# Substitutions in a minibinder against a Lentisphaera RelE/ParE toxin

The target is a type II toxin-antitoxin system RelE/ParE family toxin from Lentisphaera.

Target sequence: MSNSYKLSNKATQDLIDIMNYTLEEWGSTQVEVYTEQLEHRLQSTSTFPDIGRKHPMLPSHIYYIAEGKHYIFYKKTKTGIEVLRLLHHSVDFIARLSDKL

Starting binder: MSREEREEIVYRNLGRIMLRAFLPDVPPRDMTPSDLERVAEGMREYGPEIRRILREAFRVLAKEAGISEEEAERYFKEQ

The two are predicted to dock like this:
């Protein structure tokens, strides 16, 4: 059984924004460092999808795990995970990810 | 730094993360044509704009695998 991850369109845009910010603030070397760290985290999470946490205010299929200053929000798939969002840990992710009031 | 230079840096790194999902657990120089076809097949799950981003990362991967630039381009022709 192969383990894999895929980024949603919103997660892809989140990552572009993170990389642009990182590039502007610290340069290309730090983008490469962040990329390597994130790559390792996504690969390990796709291998062990149950390692993430759940939040009572988020839908039950959403898991999250920390990487650096960001949370990776994902759901499990047949072959691993789909990354839904990458949000800075200072963001009110309940408000950002929930349509319920 | 120009917009084009920033985009190249960001998209190269983005492509690396996204292509890793389809890579076998071997060094690029040990990858087979079947492995490269699997990577290319995974890229087709994305829309045209994301596939353009992944194409650059794939070219780097193919070069590391010892595949000629001409052979690497075949994976994107008439798909």
């Amino acid at each position: 059984m192969s383990n894999s991850y895929k980024l949603s369109n919103k997660a892809t845009q989140d990552l572009i924004d993170i990389m642009n910010y990182t590039l502007e603030e610290w340069g290309s070397t730090q983008v490469e460092v962040y990329t390597e760290q994130l790559e390792h985290r996504l690969q390990s999470t796709s291998t062990f999808p149950d390692i993430g946490r759940k939040h009572p205010m988020l839908p039950s299929h959403i898991y999250y795990i920390a990487e650096g200053k960001h949370y990776i929000f994902y759901k499990k798939t047949k072959t691993g995970i789909e990354v839904l969002r990458l949000l800075h840990h200072s963001v009110d992710f309940i408000a950002r990810l929930s349509d319920k009031l | 730094m120009s917009r084009e230079e920033r985009e190249e840096i960001v998209y190269r790194n983005l492509g690396r993360i996204m292509l890793r999902a389809f890579l076998p657990d071997v060094p690029p120089r040990d990858m087979t044509p079947s492995d490269l076809e699997r990577v290319a097949e995974g890229m087709r799950e994305y829309g045209p704009e994301i596939r353009r981003i992944l194409r650059e990362a794939f070219r780097v991967l193919a070069k590391e695998a010892g595949i000629s630039e001409e052979e690497a381009e075949r994976y994107f022709k008439e798909q």

None of these binders has been made or assayed; all structures and binding effects are predictions.

## N13Q

N13Q leaves predicted affinity essentially unchanged. In the binder's first helix, Asn13 lies against target Met19 and Val31 and hydrogen-bonds to Thr35. The longer glutamine preserves these interactions and also reaches target Glu32, without evident benefit. The starting design remains the current lead.

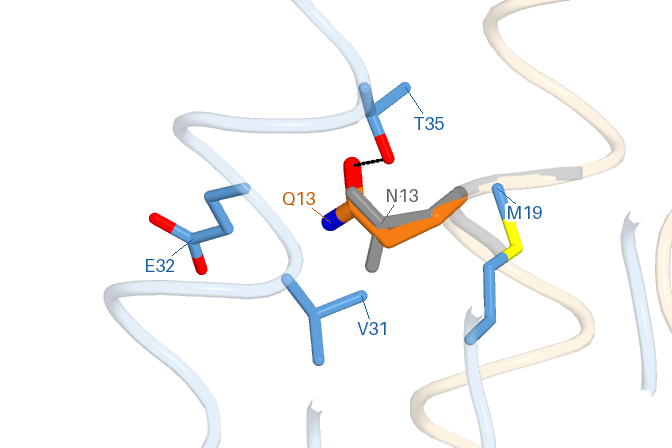
N13Q near target Met19, Val31, Glu32 and Thr35, with the old side chain gray, the new one orange and target residues blue. Throughout, dashed lines are the polar contacts of just the one model drawn; the discussion ignores those that don't recur across predictions.

## L14Q and R20Y

With L14Q and R20Y, the modelled interface deteriorates sharply. Binder Gln14 retains leucine's contacts with target Leu15 and Ile16 and hydrogen-bonds to the Thr12 backbone. Binder Tyr20 touches target Tyr5, Glu39 and Gln43 but, being uncharged, cannot replace arginine's salt bridge to Glu39. This mutant alone cannot separate the two effects.

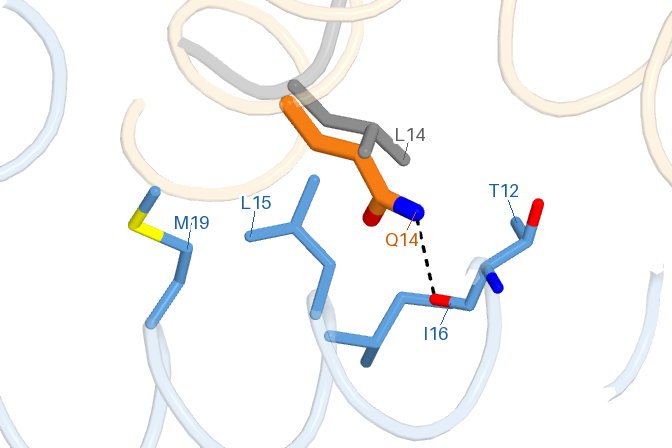
L14Q with target Thr12, Leu15, Ile16 and Met19.

## I17N and Y46F

The calculation strongly disfavors I17N with Y46F, finding no reliable binding arrangement. In the current lead, Ile17 nestles among target Tyr5, Leu15, Thr35 and Leu38, while loop residue Tyr46 rests on target Lys6. Polar asparagine probably suits that largely hydrophobic patch poorly, though losing the binder's tyrosine hydroxyl may also matter.

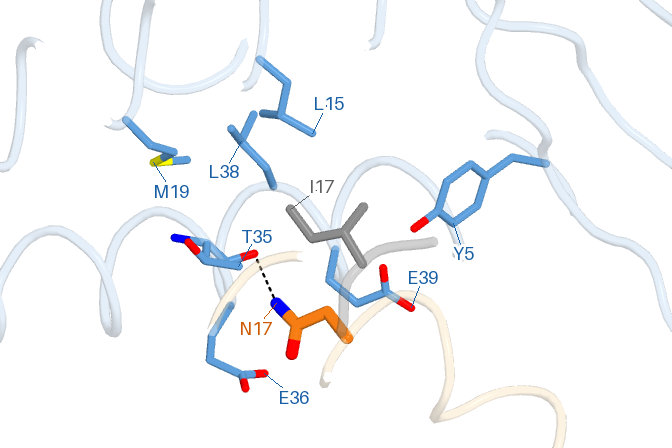
I17N with target Tyr5, Leu15, Thr35, Leu38 and neighbors.

## A21G

A21G is predicted to bind much more tightly and becomes the current lead. Binder Ala21, in the first helix, touches target Tyr5; glycine instead forms a backbone-to-backbone hydrogen bond with it. Binder Pro24 also settles against target Asn3, Ser4 and Tyr5. Removing the methyl group may let the binder approach this target strand more closely.

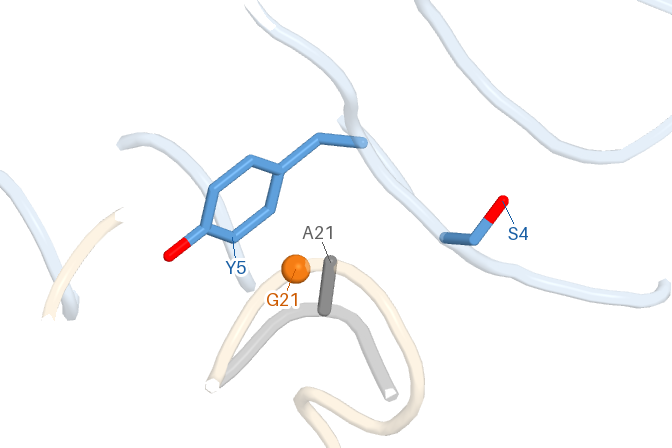
A21G beside target Ser4 and Tyr5.

## G21F and Y46D

Predicted affinity decreases steeply with G21F and Y46D. Binder Phe21 contacts target Tyr5 and Lys6, but the backbone hydrogen bond disappears, perhaps because the ring keeps the chains apart. Binder Asp46 only grazes target Lys6, so its opposite charge does not appear to replace the tyrosine's packing. Either substitution could be responsible.

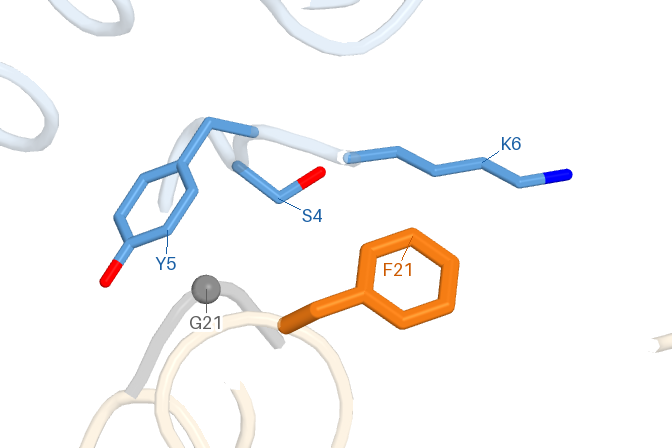
G21F with target Ser4, Tyr5 and Lys6.

## I17G and E45Y

The mutant carrying I17G and E45Y is predicted to bind far more weakly. Its pose changes: binder Gly17 leaves isoleucine's hydrophobic patch and merely brushes target Ser28, Val31 and Glu32. In the binder's second helix, Tyr45 meets target Glu36, whereas glutamate paired with target Lys6. Removing both anchors plausibly explains the shift.

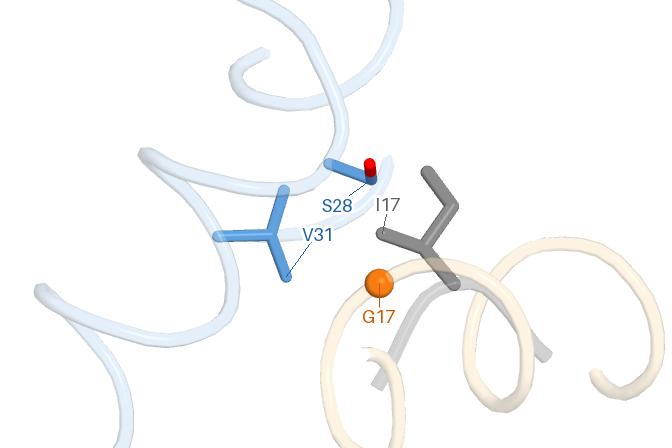
I17G near target Ser28 and Val31, with the old binder overlaid on the new pose.

## L14Q

Alone, L14Q makes no appreciable difference to predicted affinity and is not retained. Binder Gln14 still lies against target Leu15 and Ile16, and hydrogen bonds to the backbone of Thr12 and Ile16 may offset its lower hydrophobicity. This points to R20Y as the earlier pair's liability, although that mutant still had Ala21.

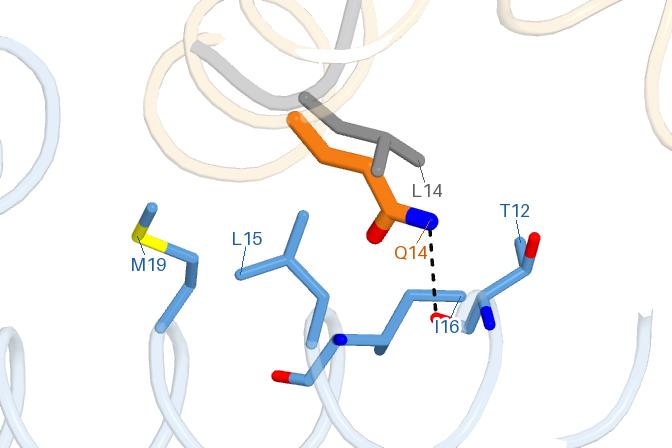
L14Q beside target Thr12, Leu15, Ile16 and Met19.

## P24E and D25E

Together, P24E and D25E are heavily disfavored by the calculation. In the loop after the binder's first helix, Pro24 contacts target Asn3, Ser4, Tyr5 and Gln43, while Asp25 hydrogen-bonds to Asn3 and Gln43. Glu24 reaches only target Ser2, and Glu25 touches Gln43 with both hydrogen bonds gone. Longer, more flexible residues may loosen the loop's fit.

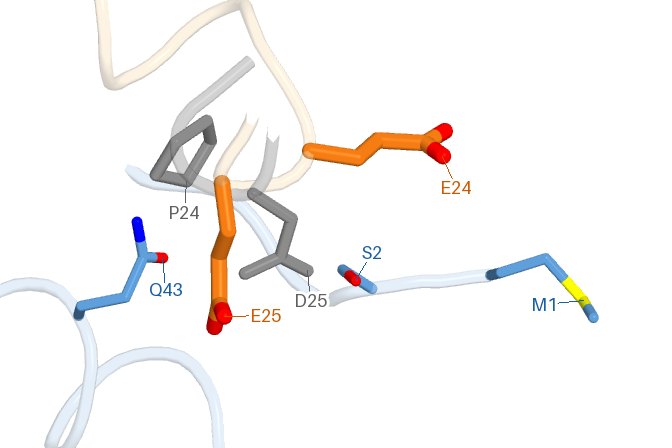
P24E and D25E near target Met1, Ser2 and Gln43, with the old binder overlaid on the new pose.

## P24I and D25L

The modelled interface deteriorates with P24I and D25L. Binder Ile24 preserves most of proline's contacts, while Leu25 touches target Asn3 with a side chain that cannot hydrogen-bond. The retained packing may explain why the loss is milder than with two glutamates.

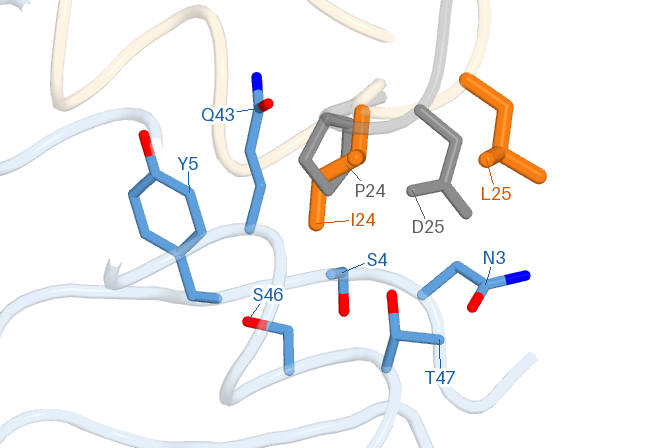
P24I and D25L with target Asn3, Ser4, Tyr5, Gln43 and neighbors.

## I50M and I53K

Predicted affinity increases with I50M and I53K, and this mutant becomes the current lead. Neither isoleucine, both in the binder's third helix, consistently touches the target. Met50 just reaches target Thr12, and Lys53 makes no stable contact here. These contacts hardly explain the gain or reveal which substitution supplies it.

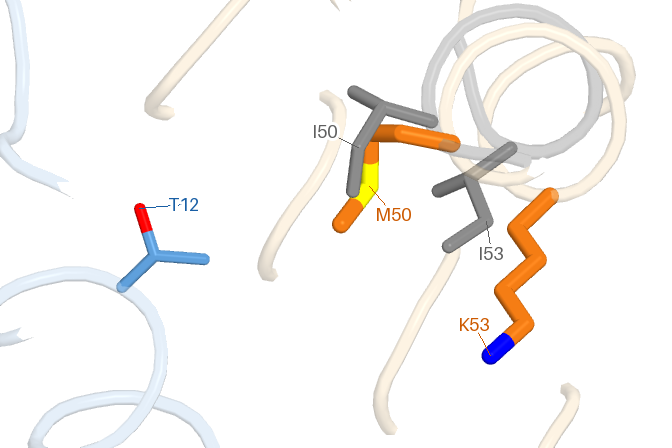
I50M and I53K with target Thr12.

## G15A

G15A is predicted to bind more weakly. Neither glycine nor alanine at this first-helix position has a lasting target contact, so the interface offers no direct explanation. Alanine generally stabilizes helices, but its methyl group might crowd the binder's own fold.

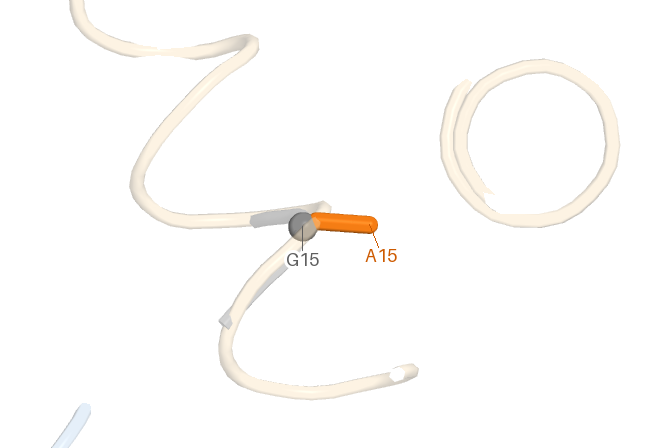
G15A, with no target residue close enough to show.

## R20K and F22L

Combining R20K with F22L greatly decreases predicted affinity. Binder Lys20 keeps the positive charge but loses arginine's salt bridge to target Glu39 and only skims Tyr5 and Gln43. Arginine's reach and broad guanidinium group may matter. However, binder position 22, marginally in contact before and after, loses an aromatic ring that could support the fold.

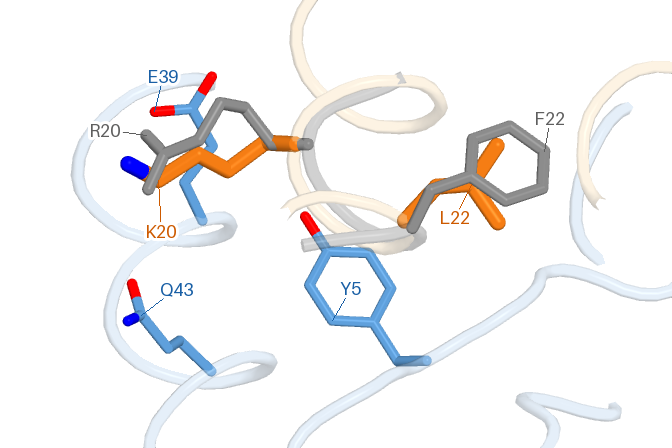
R20K and F22L with target Tyr5, Glu39 and Gln43.

## P27K and F76I

The calculation favors P27K with F76I, making this the current lead. Neither binder position, in a loop and the fourth helix respectively, engages the target before or after. Binder Arg16 gains contacts with target Glu36 and Glu39, and Ile17 with target Tyr5, while Gly21 loses its backbone hydrogen bond. The benefit seems indirect and cannot be assigned to either substitution.

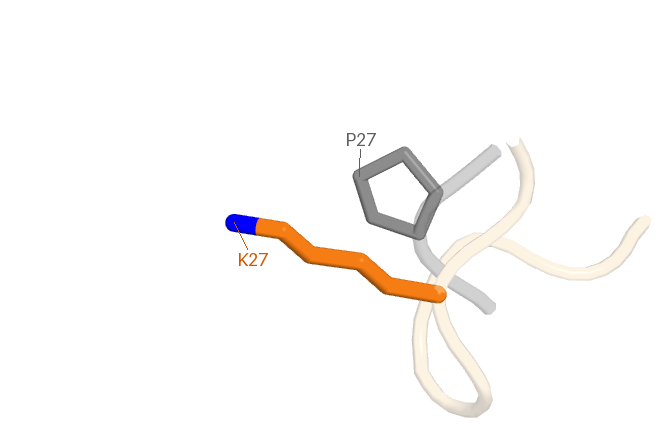
P27K, with the old binder overlaid on the new pose and no target residue close enough to show.

## I9L and I17V

Predicted affinity holds about level with I9L and I17V, so the current lead stays. Binder Leu9 adds target Val31 and Glu32 to isoleucine's contacts with Leu23 and Ser28. The smaller Val17 keeps target Tyr5, Leu15 and Glu39 but loses Leu7, Thr35 and Leu38. Gains may balance losses. Binder Arg20 also loses its salt bridge, which is apparently not always essential.

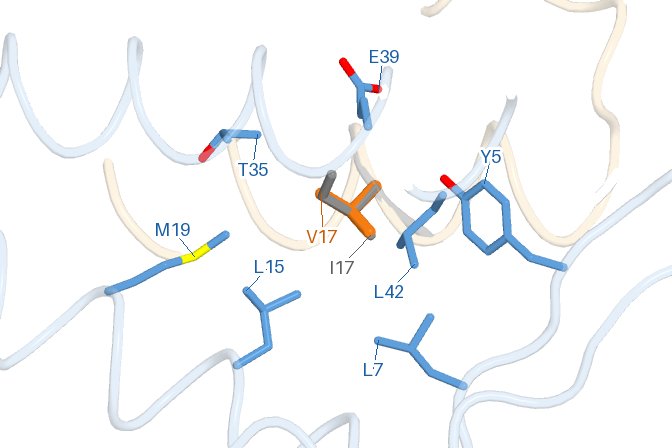
I17V among target Tyr5, Leu7, Leu15, Thr35, Glu39 and neighbors.

## R12Q and R20E

R12Q with R20E decreases predicted affinity. Binder position 12 has no persistent target contact either way. Binder Glu20, however, puts a negative charge beside target Glu39, where arginine formed a salt bridge, and binder Arg16 loses contact with target Glu36 and Glu39. Repulsion is a likely contributor.

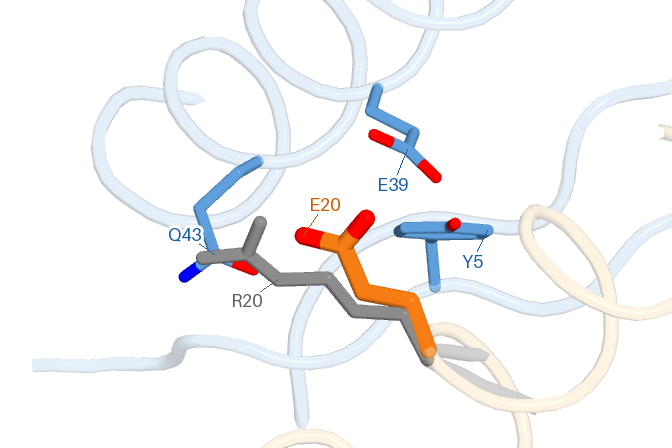
R20E beside target Tyr5, Glu39 and Gln43.

## R12E and I17E

For R12E with I17E, the modelled interface deteriorates drastically, and no dependable pose emerges. Binder Glu17 would bring a charge into the hydrophobic patch of target Leu7, Leu15 and Leu38, close to acidic Glu39. That is the likelier problem, though reversing the charge at binder position 12 may contribute.

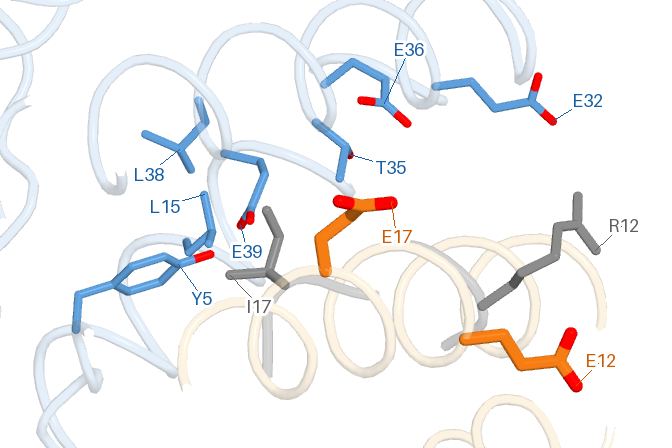
I17E and R12E with target Tyr5, Leu15, Leu38, Glu39 and neighbors.

## G21A

The reversion G21A is roughly neutral in the calculation, and glycine stays. Binder Gly21 now only grazes target Ser4 and Tyr5, while alanine rests against Tyr5. With the backbone hydrogen bond already absent, there may be little to lose: glycine's advantage appears to depend on the surrounding sequence.

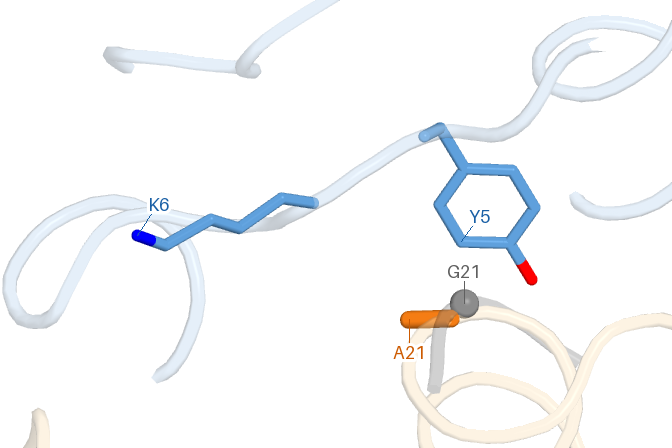
G21A with target Tyr5 and Lys6.

## I17L and D25E

With I17L and D25E, the binder is predicted to bind much more weakly. Leu17 keeps its backbone hydrogen bond to target Tyr5 but loses Leu7, Leu15 and Thr35, suggesting that branching matters as well as hydrophobicity. Binder Arg16 also loses packing. Binder Glu25 gains a hydrogen bond to target His40, which aspartate lacks, but its own effect is not isolated.

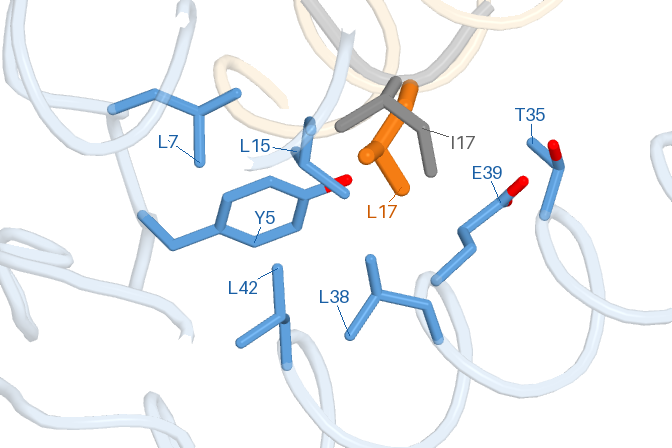
I17L among target Tyr5, Leu7, Leu15, Thr35, Leu38 and neighbors.

## What the predictions favor

The best design carries A21G, P27K, I50M, I53K and F76I. It has a confidently modelled interface and is predicted to bind much more tightly than the starting binder.

Final binder: MSREEREEIVYRNLGRIMLRGFLPDVKPRDMTPSDLERVAEGMREYGPEMRRKLREAFRVLAKEAGISEEEAERYIKEQ

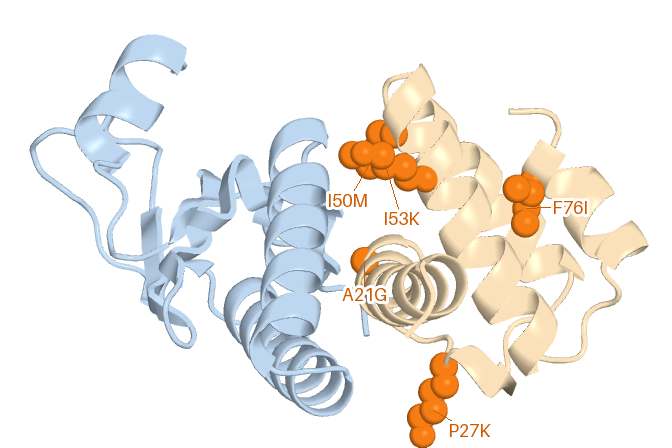
The final complex, with the target pale blue, the binder pale orange and the substituted side chains as orange spheres.

The binder's first helix carries most of the interface. The predictions favor a beta-branched hydrophobic residue at position 17, facing target Tyr5, Leu7, Leu15 and Leu38: isoleucine, or valine alongside Leu9. Binder Arg16 and Arg20 complement target Glu39, while Ile9 and Val10 cover target Leu23 and Met19. Position 13 accepts either amide for hydrogen bonding to target Thr35, and position 14 accepts leucine or glutamine.

Near the target's Tyr5 strand, the calculation favors a small residue at binder position 21 and the Pro24–Asp25 loop. Binder Glu45 pairs with target Lys6, and Tyr46 lies against Leu7 and Asn9. In the final model, binder Met50 also packs against target Asn9, Thr12, Gln13 and Ile16, and Lys53 hydrogen-bonds to Gln13.

The predictions argue against alanine at binder position 15. With less certainty, since these substitutions come in pairs, they also discourage polar residues, glycine or leucine at 17, bulk at 21, and replacing Arg20, particularly with an acid facing target Glu39.